# Shaping a minibinder against a C-type lysozyme inhibitor domain

The target is a C-type lysozyme inhibitor domain-containing protein: MKKWLLAASLAAICGGAFGAPLHLDDVQTKNRQTRKYTCATGRILHVTYWNTANGQSFALVPVKGKQLLFVNTIAASGAKYQAGSYTWWTKGPRADLYDATAGENAPPVLSDCITLNR

The starting design is an 86-residue helical minibinder: SLIAIEMEKARKELLALLIEVITWLYKNGKMEKEVYESFMDIAGKGPVIEFVVGILQQIVDEMPDEVPEELKERFKAKKARFEALQ

This is the structural model for those sequences.
Amino acid sequence: MKKWLLAASLAAICGGAFGAPLHLDDVQTKNRQTRKYTCATGRILHVTYWNTANGQSFALVPVKGKQLLFVNTIAASGAKYQAGSYTWWTKGPRADLYDATAGENAPPVLSDCITLNR
Amino acid sequence: SLIAIEMEKARKELLALLIEVITWLYKNGKMEKEVYESFMDIAGKGPVIEFVVGILQQIVDEMPDEVPEELKERFKAKKARFEALQ
């Protein structure tokens, strides 16, 4: 008995019915803008915002020396962007960075960040 | 200490200059009202000198043709004095 070539041809069921491949073109930038924020501690952040062709809004926010991709979510005021436990919450030229792991009433981990609207 | 006194003097002088610059920009239609009001709100909280210098530097870097040359020269001079204290 030298050959177990009974390939599980049932495993050849196309994945196409379960979803198309991710199309990177759907996330291509439409109106990319980078804004410089100066926070209350004097820390400087460069945050890049854009909308995609499929109507999503994103922000790249540096957190702990790494760029994190934040996704826009519905907010009653301003704009909220979420990445893991972090919330980047903008209201006009002002923004704060929150960390949900810091507790419900914890102050922002970065506060009073402000940009010149650029 | 004498250093602490000089640092607080530098902070107050640079904060006064920041208020002068943003007020000029707002009055001359170079700064949106919401941005101006946000800066004035933070200025009223006694911000650390690093914030004040950071905002002034950002204004000069991003709006070089909109800020009067005299104000930019005053910022350069006051920034140099602050840096000499560090």

The site has three neighboring parts. Target K36 to G42 run from a strand through a short loop, target P93 and R94 offer a ring and a positive charge, and the target's D112 to R118 loop places hydrophobic I114 and L116 among polar residues. The binder meets them mainly with helices 2 and 3.

Every structure here is predicted, and every binding outcome is computed from those structures rather than measured. Each variant is built on the best design so far, called the working design.

## Helix 3 and the loop at target A40

Given V48S and F51Y, the variant is expected to bind far better than the starting design. Binder V48 rests against target T41, whereas serine hydrogen bonds to the backbone of target A40. Tyrosine at 51 keeps a ring against target T38, C39 and A40 and adds a hydrogen bond to the backbone of target D112, although binder K45 loses its salt bridge to that residue. Both new hydroxyls plausibly suit this exposed backbone, but their effects can't be separated. Both mutations enter the working design.

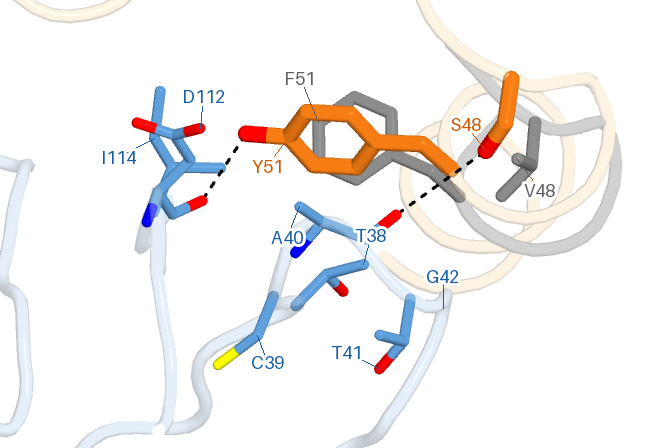
F51Y and V48S beside target T38, C39, A40, T41 and D112, with old side chains in gray, new ones in orange and target residues in blue. In every panel, a dashed line is a polar contact in that particular model; the discussion ignores those that don't recur across predictions.

## Around target I114 and L116

With F39Q, D61N and E66R, predicted affinity drops far below that of the working design. The variant has no reliable bound arrangement, so only the old contacts offer clues. Binder F39 covers target I114 and L116, D61 grazes target K36, and E66 pairs with target R118. A polar amide on that greasy patch could hurt, as could one arginine facing another.

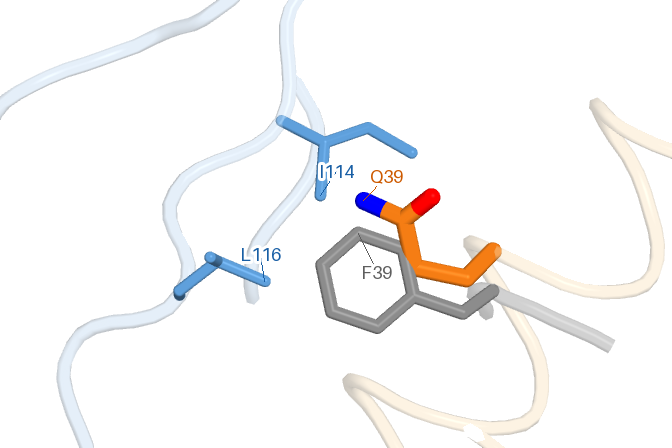
F39Q beside target I114 and L116.

Carrying E32M and F39H, the binder is predicted to underperform the working design by a wide margin. Methionine at 32 trades a hydrogen bond to target N117 for contact with target R118. Histidine at 39 reaches target I114 but not L116, and binder Y51 loses its backbone hydrogen bond. Polarity at 39 is again a suspect, alongside the missing bonds.

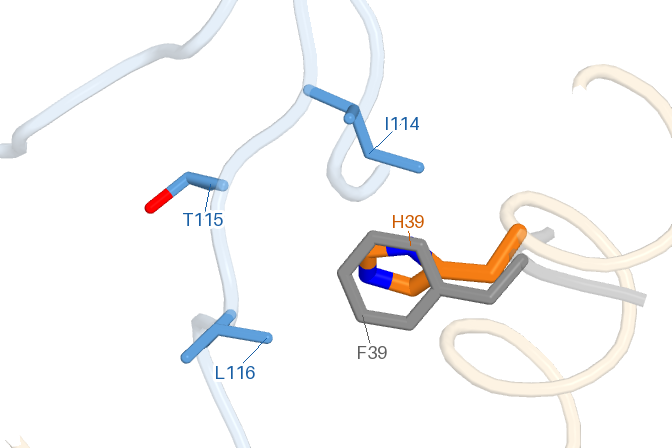
F39H near target I114, T115 and L116.

What S38A, E50Y and Q58M do to predicted binding is strengthen it. Binder Q58 hydrogen bonds to target T38 and the K36 backbone; methionine instead lies across target K36, Y37, T38, T115 and L116. A flexible, nonpolar chain seems well suited to bridging strand and loop, though it isn't tested alone. Binder A38 keeps serine's contacts with target R94, and position 50 stays peripheral. Despite lost hydrogen bonds from binder E32 and S48, all three mutations are carried forward.

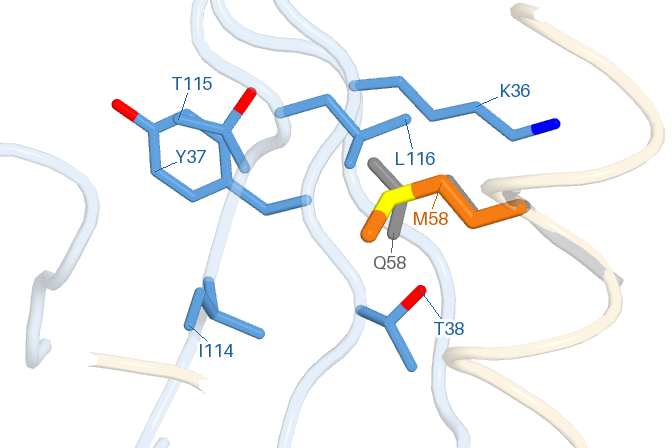
Q58M among target K36, Y37, T38, T115 and L116.

## Behind the interface and along its rim

V52I and A77V are worth a look, because they leave modelled binding about where it was. Neither position holds a lasting contact with the target before or after, which fits the result. The working design stays as it is.

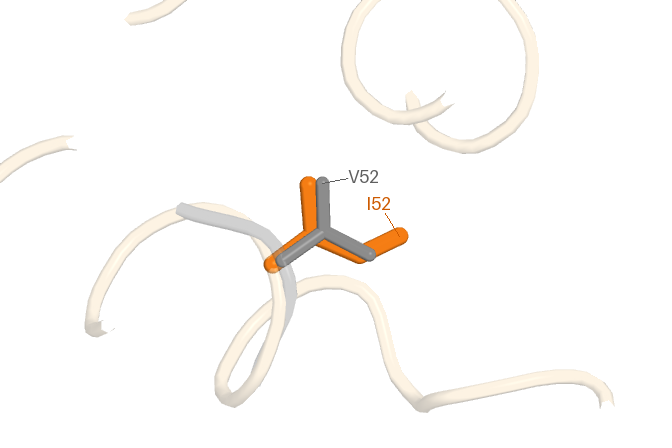
V52I, with no target residue near enough to be drawn.

Given M31F and S48V, the variant is expected to fall far short of the working design. Binder F31 leans on target L116, which methionine only brushes, but binder V35 loses its contact there and A38 loses its backbone hydrogen bond to target R94. Valine at 48 gives up serine's light touch on target A40. The new ring may displace its neighbors, or serine may matter more than its contacts suggest.

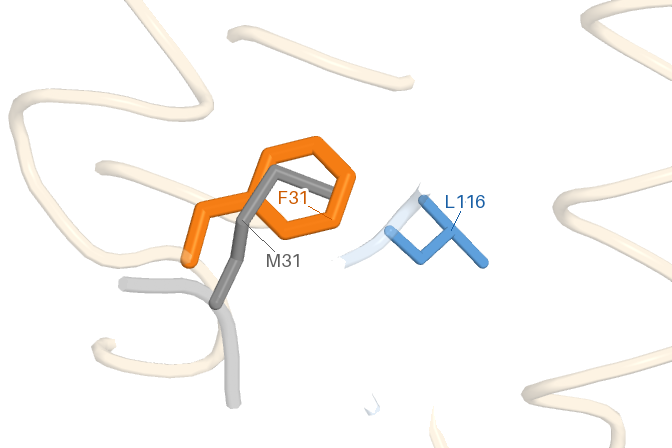
M31F beside target L116.

With I5E, A10L and E66D, predicted affinity is roughly retained. The two helix 1 positions lie away from the target. The shorter aspartate at 66 loses the salt bridge to target R118, suggesting that this pairing is dispensable here. None of the mutations is kept.

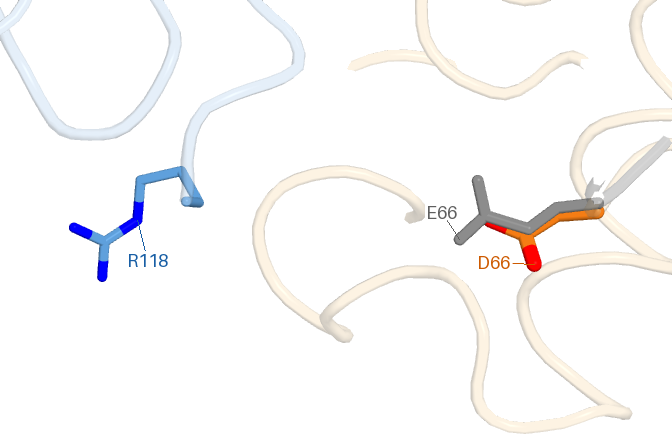
E66D near target R118.

Carrying E34F and E62R, the binder is predicted to perform far worse than the working design. Binder F34 stays on target P93 and adds N117. Position 62 shifts from target K36 and L116 to L116 and R118, while binder V35 loses target L116. Arginine may be a poor match for an already positive rim, and the ring at 34 may also disturb the fit.

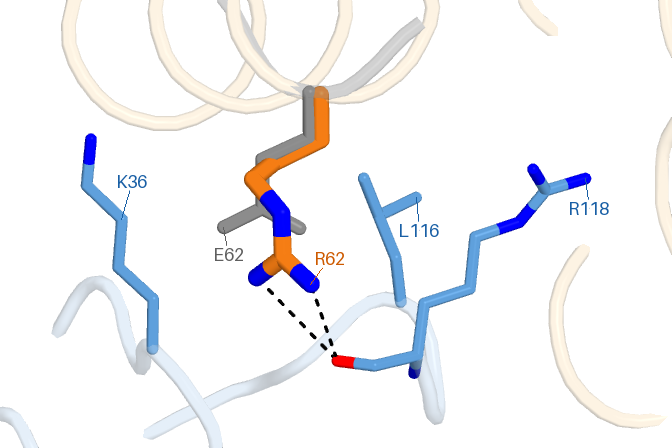
E62R among target K36, L116 and R118.

## Between the target's strand and its C-terminal loop

What F39L and M58I do to computed binding is leave it about the same. Binder L39 holds target I114 but lets go of L116. Isoleucine at 58 keeps target K36, T38 and L116, exchanging Y37 and T115 for I44. Both replacements are hydrophobic, which may be why the pair is tolerated. The working design is unchanged.

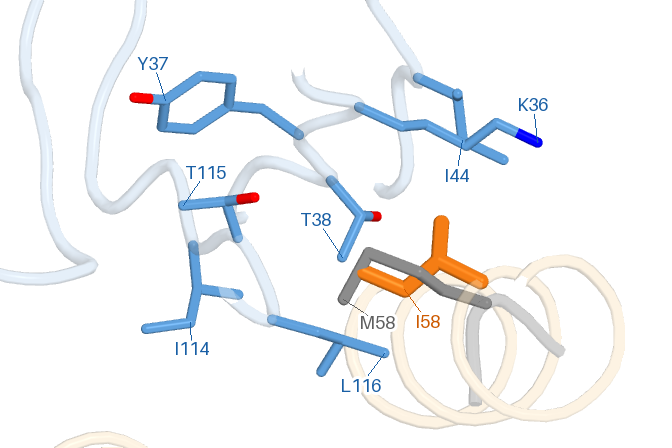
M58I near target K36, T38, I44 and L116.

M58I and E66I deserve a look, because together they sharply impair predicted binding. Binder I58 sits much as in the previous variant, while I66 loses the salt bridge to target R118 and binder M63 also leaves that arginine. The E66D variant tolerates losing the bridge, so that loss alone is a poor explanation. A branched, nonpolar residue may be awkward in this binder loop.

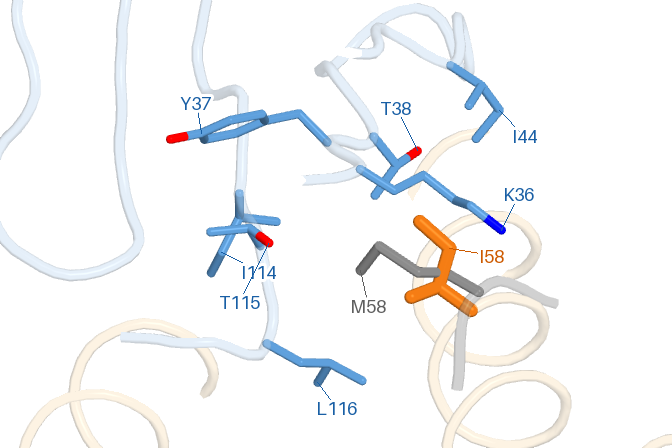
M58I beside target K36, Y37, T38, I44 and L116.

## The face of helix 2

Given E34M and V35F, the variant is expected to bind far more weakly than the working design. Methionine at 34 nearly leaves target P93. Phenylalanine at 35 keeps valine's partners, target P93, L116 and N117, and adds R118, but binder M58 comes off target K36 and T38. The bulkier residue may act as a wedge, gaining local contact at the expense of helix 3.

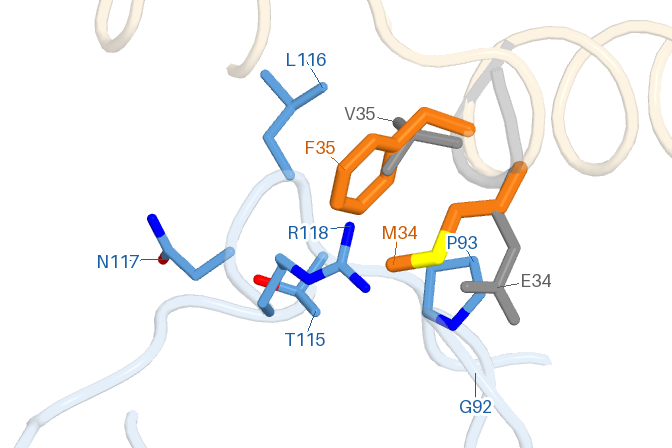
V35F and E34M near target P93, L116, N117 and R118.

With K30H, I42Q and E66Y, predicted affinity is diminished. Position 42 moves from hydrophobic target I114 to D112, and binder A38 loses its hydrogen bond to target R94. Binder H30 gives up a faint contact with target R118, which Y66 only skims in place of the salt bridge. Reduced cover for target I114 is one plausible cost.

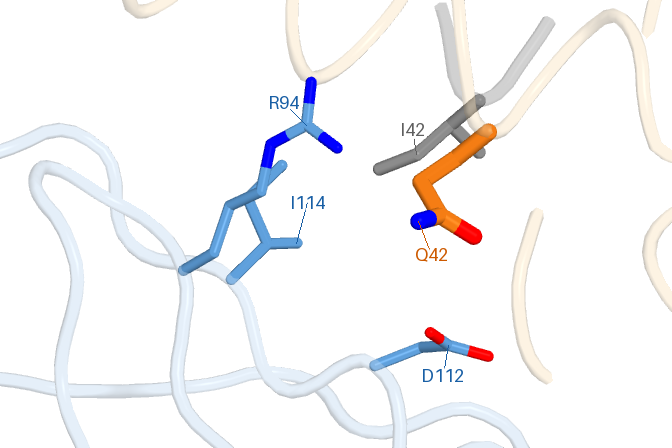
I42Q among target R94, D112 and I114.

Carrying A38R and M58S, the binder is predicted to trail the working design by a long way. No dependable complex emerges. Arginine at 38 would put a large positive group where alanine nestles against target R94, and serine at 58 is probably too short to span strand and loop as methionine does.

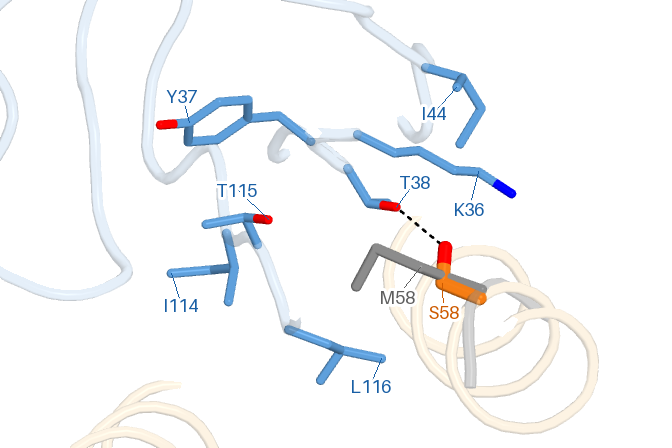
M58S near target K36, Y37, T38 and L116.

What F39R and E66F do to predicted binding is weaken it greatly. Again the binder's placement is uncertain. Arginine would bring a charge onto target I114 and L116, and phenylalanine cannot form the salt bridge to target R118. The result fits the glutamine and histidine variants at 39, though each has accompanying mutations.

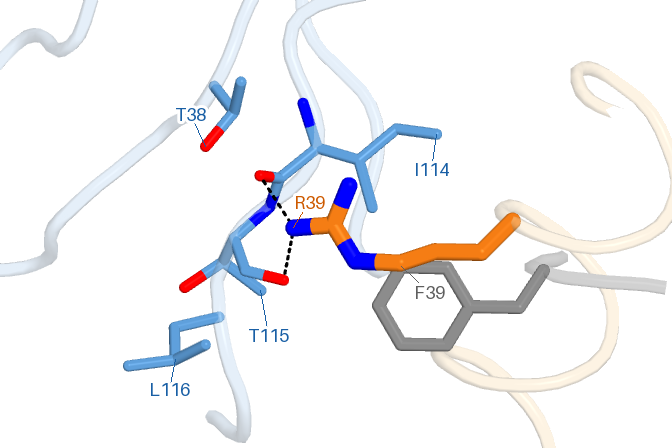
F39R beside target T38, I114, T115 and L116.

F39L and A77V are worth a look, because they improve predicted binding. Leucine again keeps target I114 and releases L116, while binder M58 gains target I114 and binder E32 regains its hydrogen bond to target N117. Position 77 remains off the interface. A smaller hydrophobe at 39 may let its neighbors settle, but each mutation has also appeared in a neutral pair, so neither earns sole credit. Both join the working design.

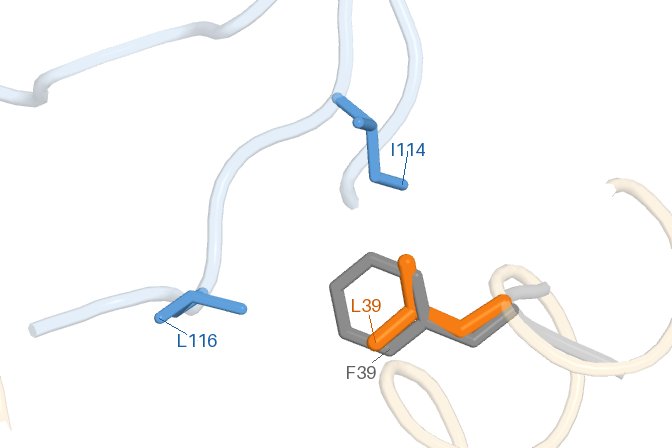
F39L beside target I114 and L116.

## Along helix 3

Given E32L, I59L and E62M, the variant is expected to fall far below the working design in binding. Its position on the target is too uncertain to read. In the working design, E32 hydrogen bonds to target N117, I59 touches target L116, and E62 lies against target K36 and L116. Removing two acids near a positive rim could hurt, as could reshaping position 59.

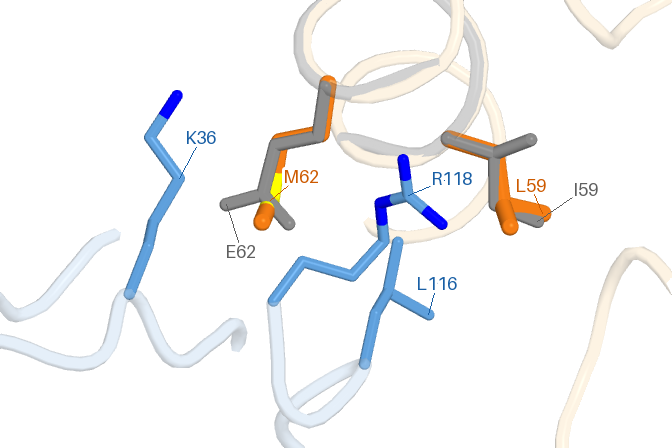
E62M and I59L near target K36, L116 and R118, with the variant laid onto the working design's pose.

With Y50F, Y51H and D61G, predicted affinity holds about level. Histidine at 51 preserves most of tyrosine's packing and its hydrogen bond to the target D112 backbone, adding another to the target T38 backbone. It appears to do the same job as a ring with a polar group. Binder positions 50 and 61 have only glancing contacts to begin with. The mutations are not kept.

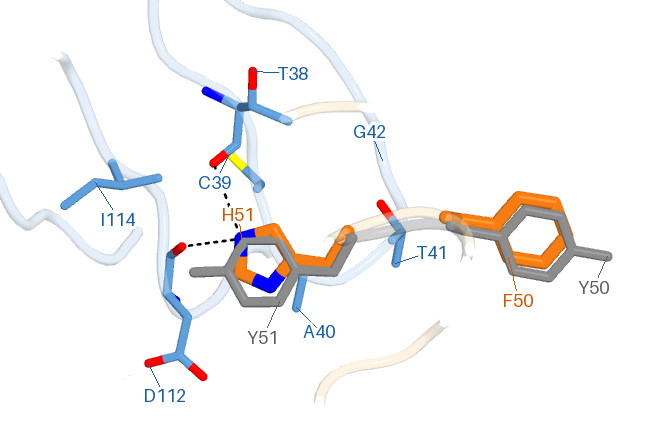
Y51H and Y50F near target T38, A40, T41, G42 and D112.

Carrying I5E, E37N and Y51H, the binder is predicted to perform like the working design, which stays in place. Binder position 5 is remote, and 37 only grazes target R94 in either form. Binder H51 repeats its backbone hydrogen bonds, supporting the idea that it can stand in for tyrosine.

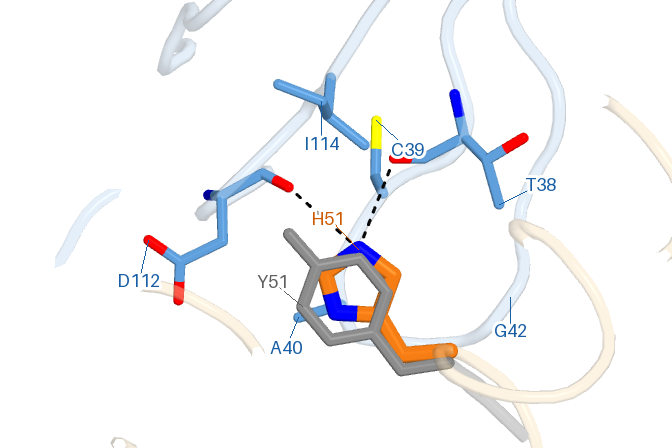
Y51H beside target T38, C39, A40 and D112.

What E34Y and Y51K do to modelled binding is weaken it severely. Lysine at 51 still bonds to the target D112 backbone but abandons the ring's contacts with target T38, C39, A40 and I114. Binder Y34 stays on target P93 and hydrogen bonds to target N117, which binder E32 and V35 both lose. A hydrogen bond at 51 may not suffice without the ring, although every variant that changes E34 also fares poorly.

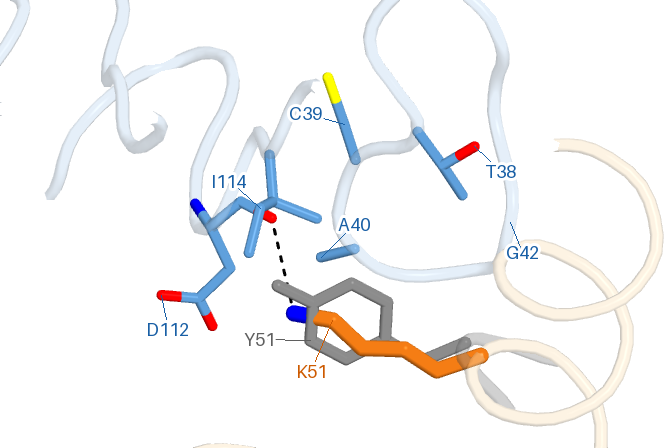
Y51K near target T38, C39, A40, D112 and I114.

## The whole interface

The best design combines S38A, F39L, V48S, E50Y, F51Y, Q58M and A77V. Its interface is confidently modelled, and it is predicted to bind far better than the start.

Its sequence is: SLIAIEMEKARKELLALLIEVITWLYKNGKMEKEVYEALMDIAGKGPSIYYVVGILQMIVDEMPDEVPEELKERFKVKKARFEALQ

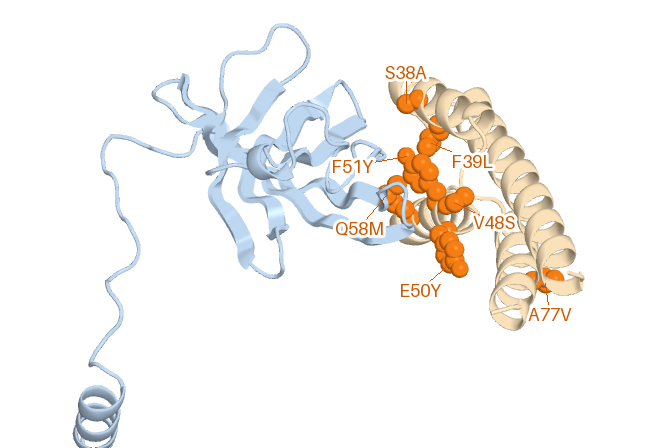
The final complex, with the target in pale blue, the binder in pale orange and side chains that differ from the start as orange spheres.

The predictions favor a hydrophobic center over target I114 and L116, supplied by binder V35, L39, I42, I55, M58 and I59. Moderate size seems to suit 35 and 39, while a long, flexible chain at 58 also reaches the target's strand. At binder 51 they favor a ring that can hydrogen bond to the target backbone, either tyrosine or histidine, with serine nearby at 48. Around the rim, the favored binder has a small residue at 38, D41 paired with target R94, and acids at 32, 34, 62 and 66.

Because the mutations come in groups, the warnings are inferences. The predictions argue against polar or charged residues at binder 39, glutamine at 42, bulky rings at 31, 34 and 35, and lysine at 51. They also discourage swapping the rim's acids for hydrophobes, or placing arginine opposite target K36, R94 or R118.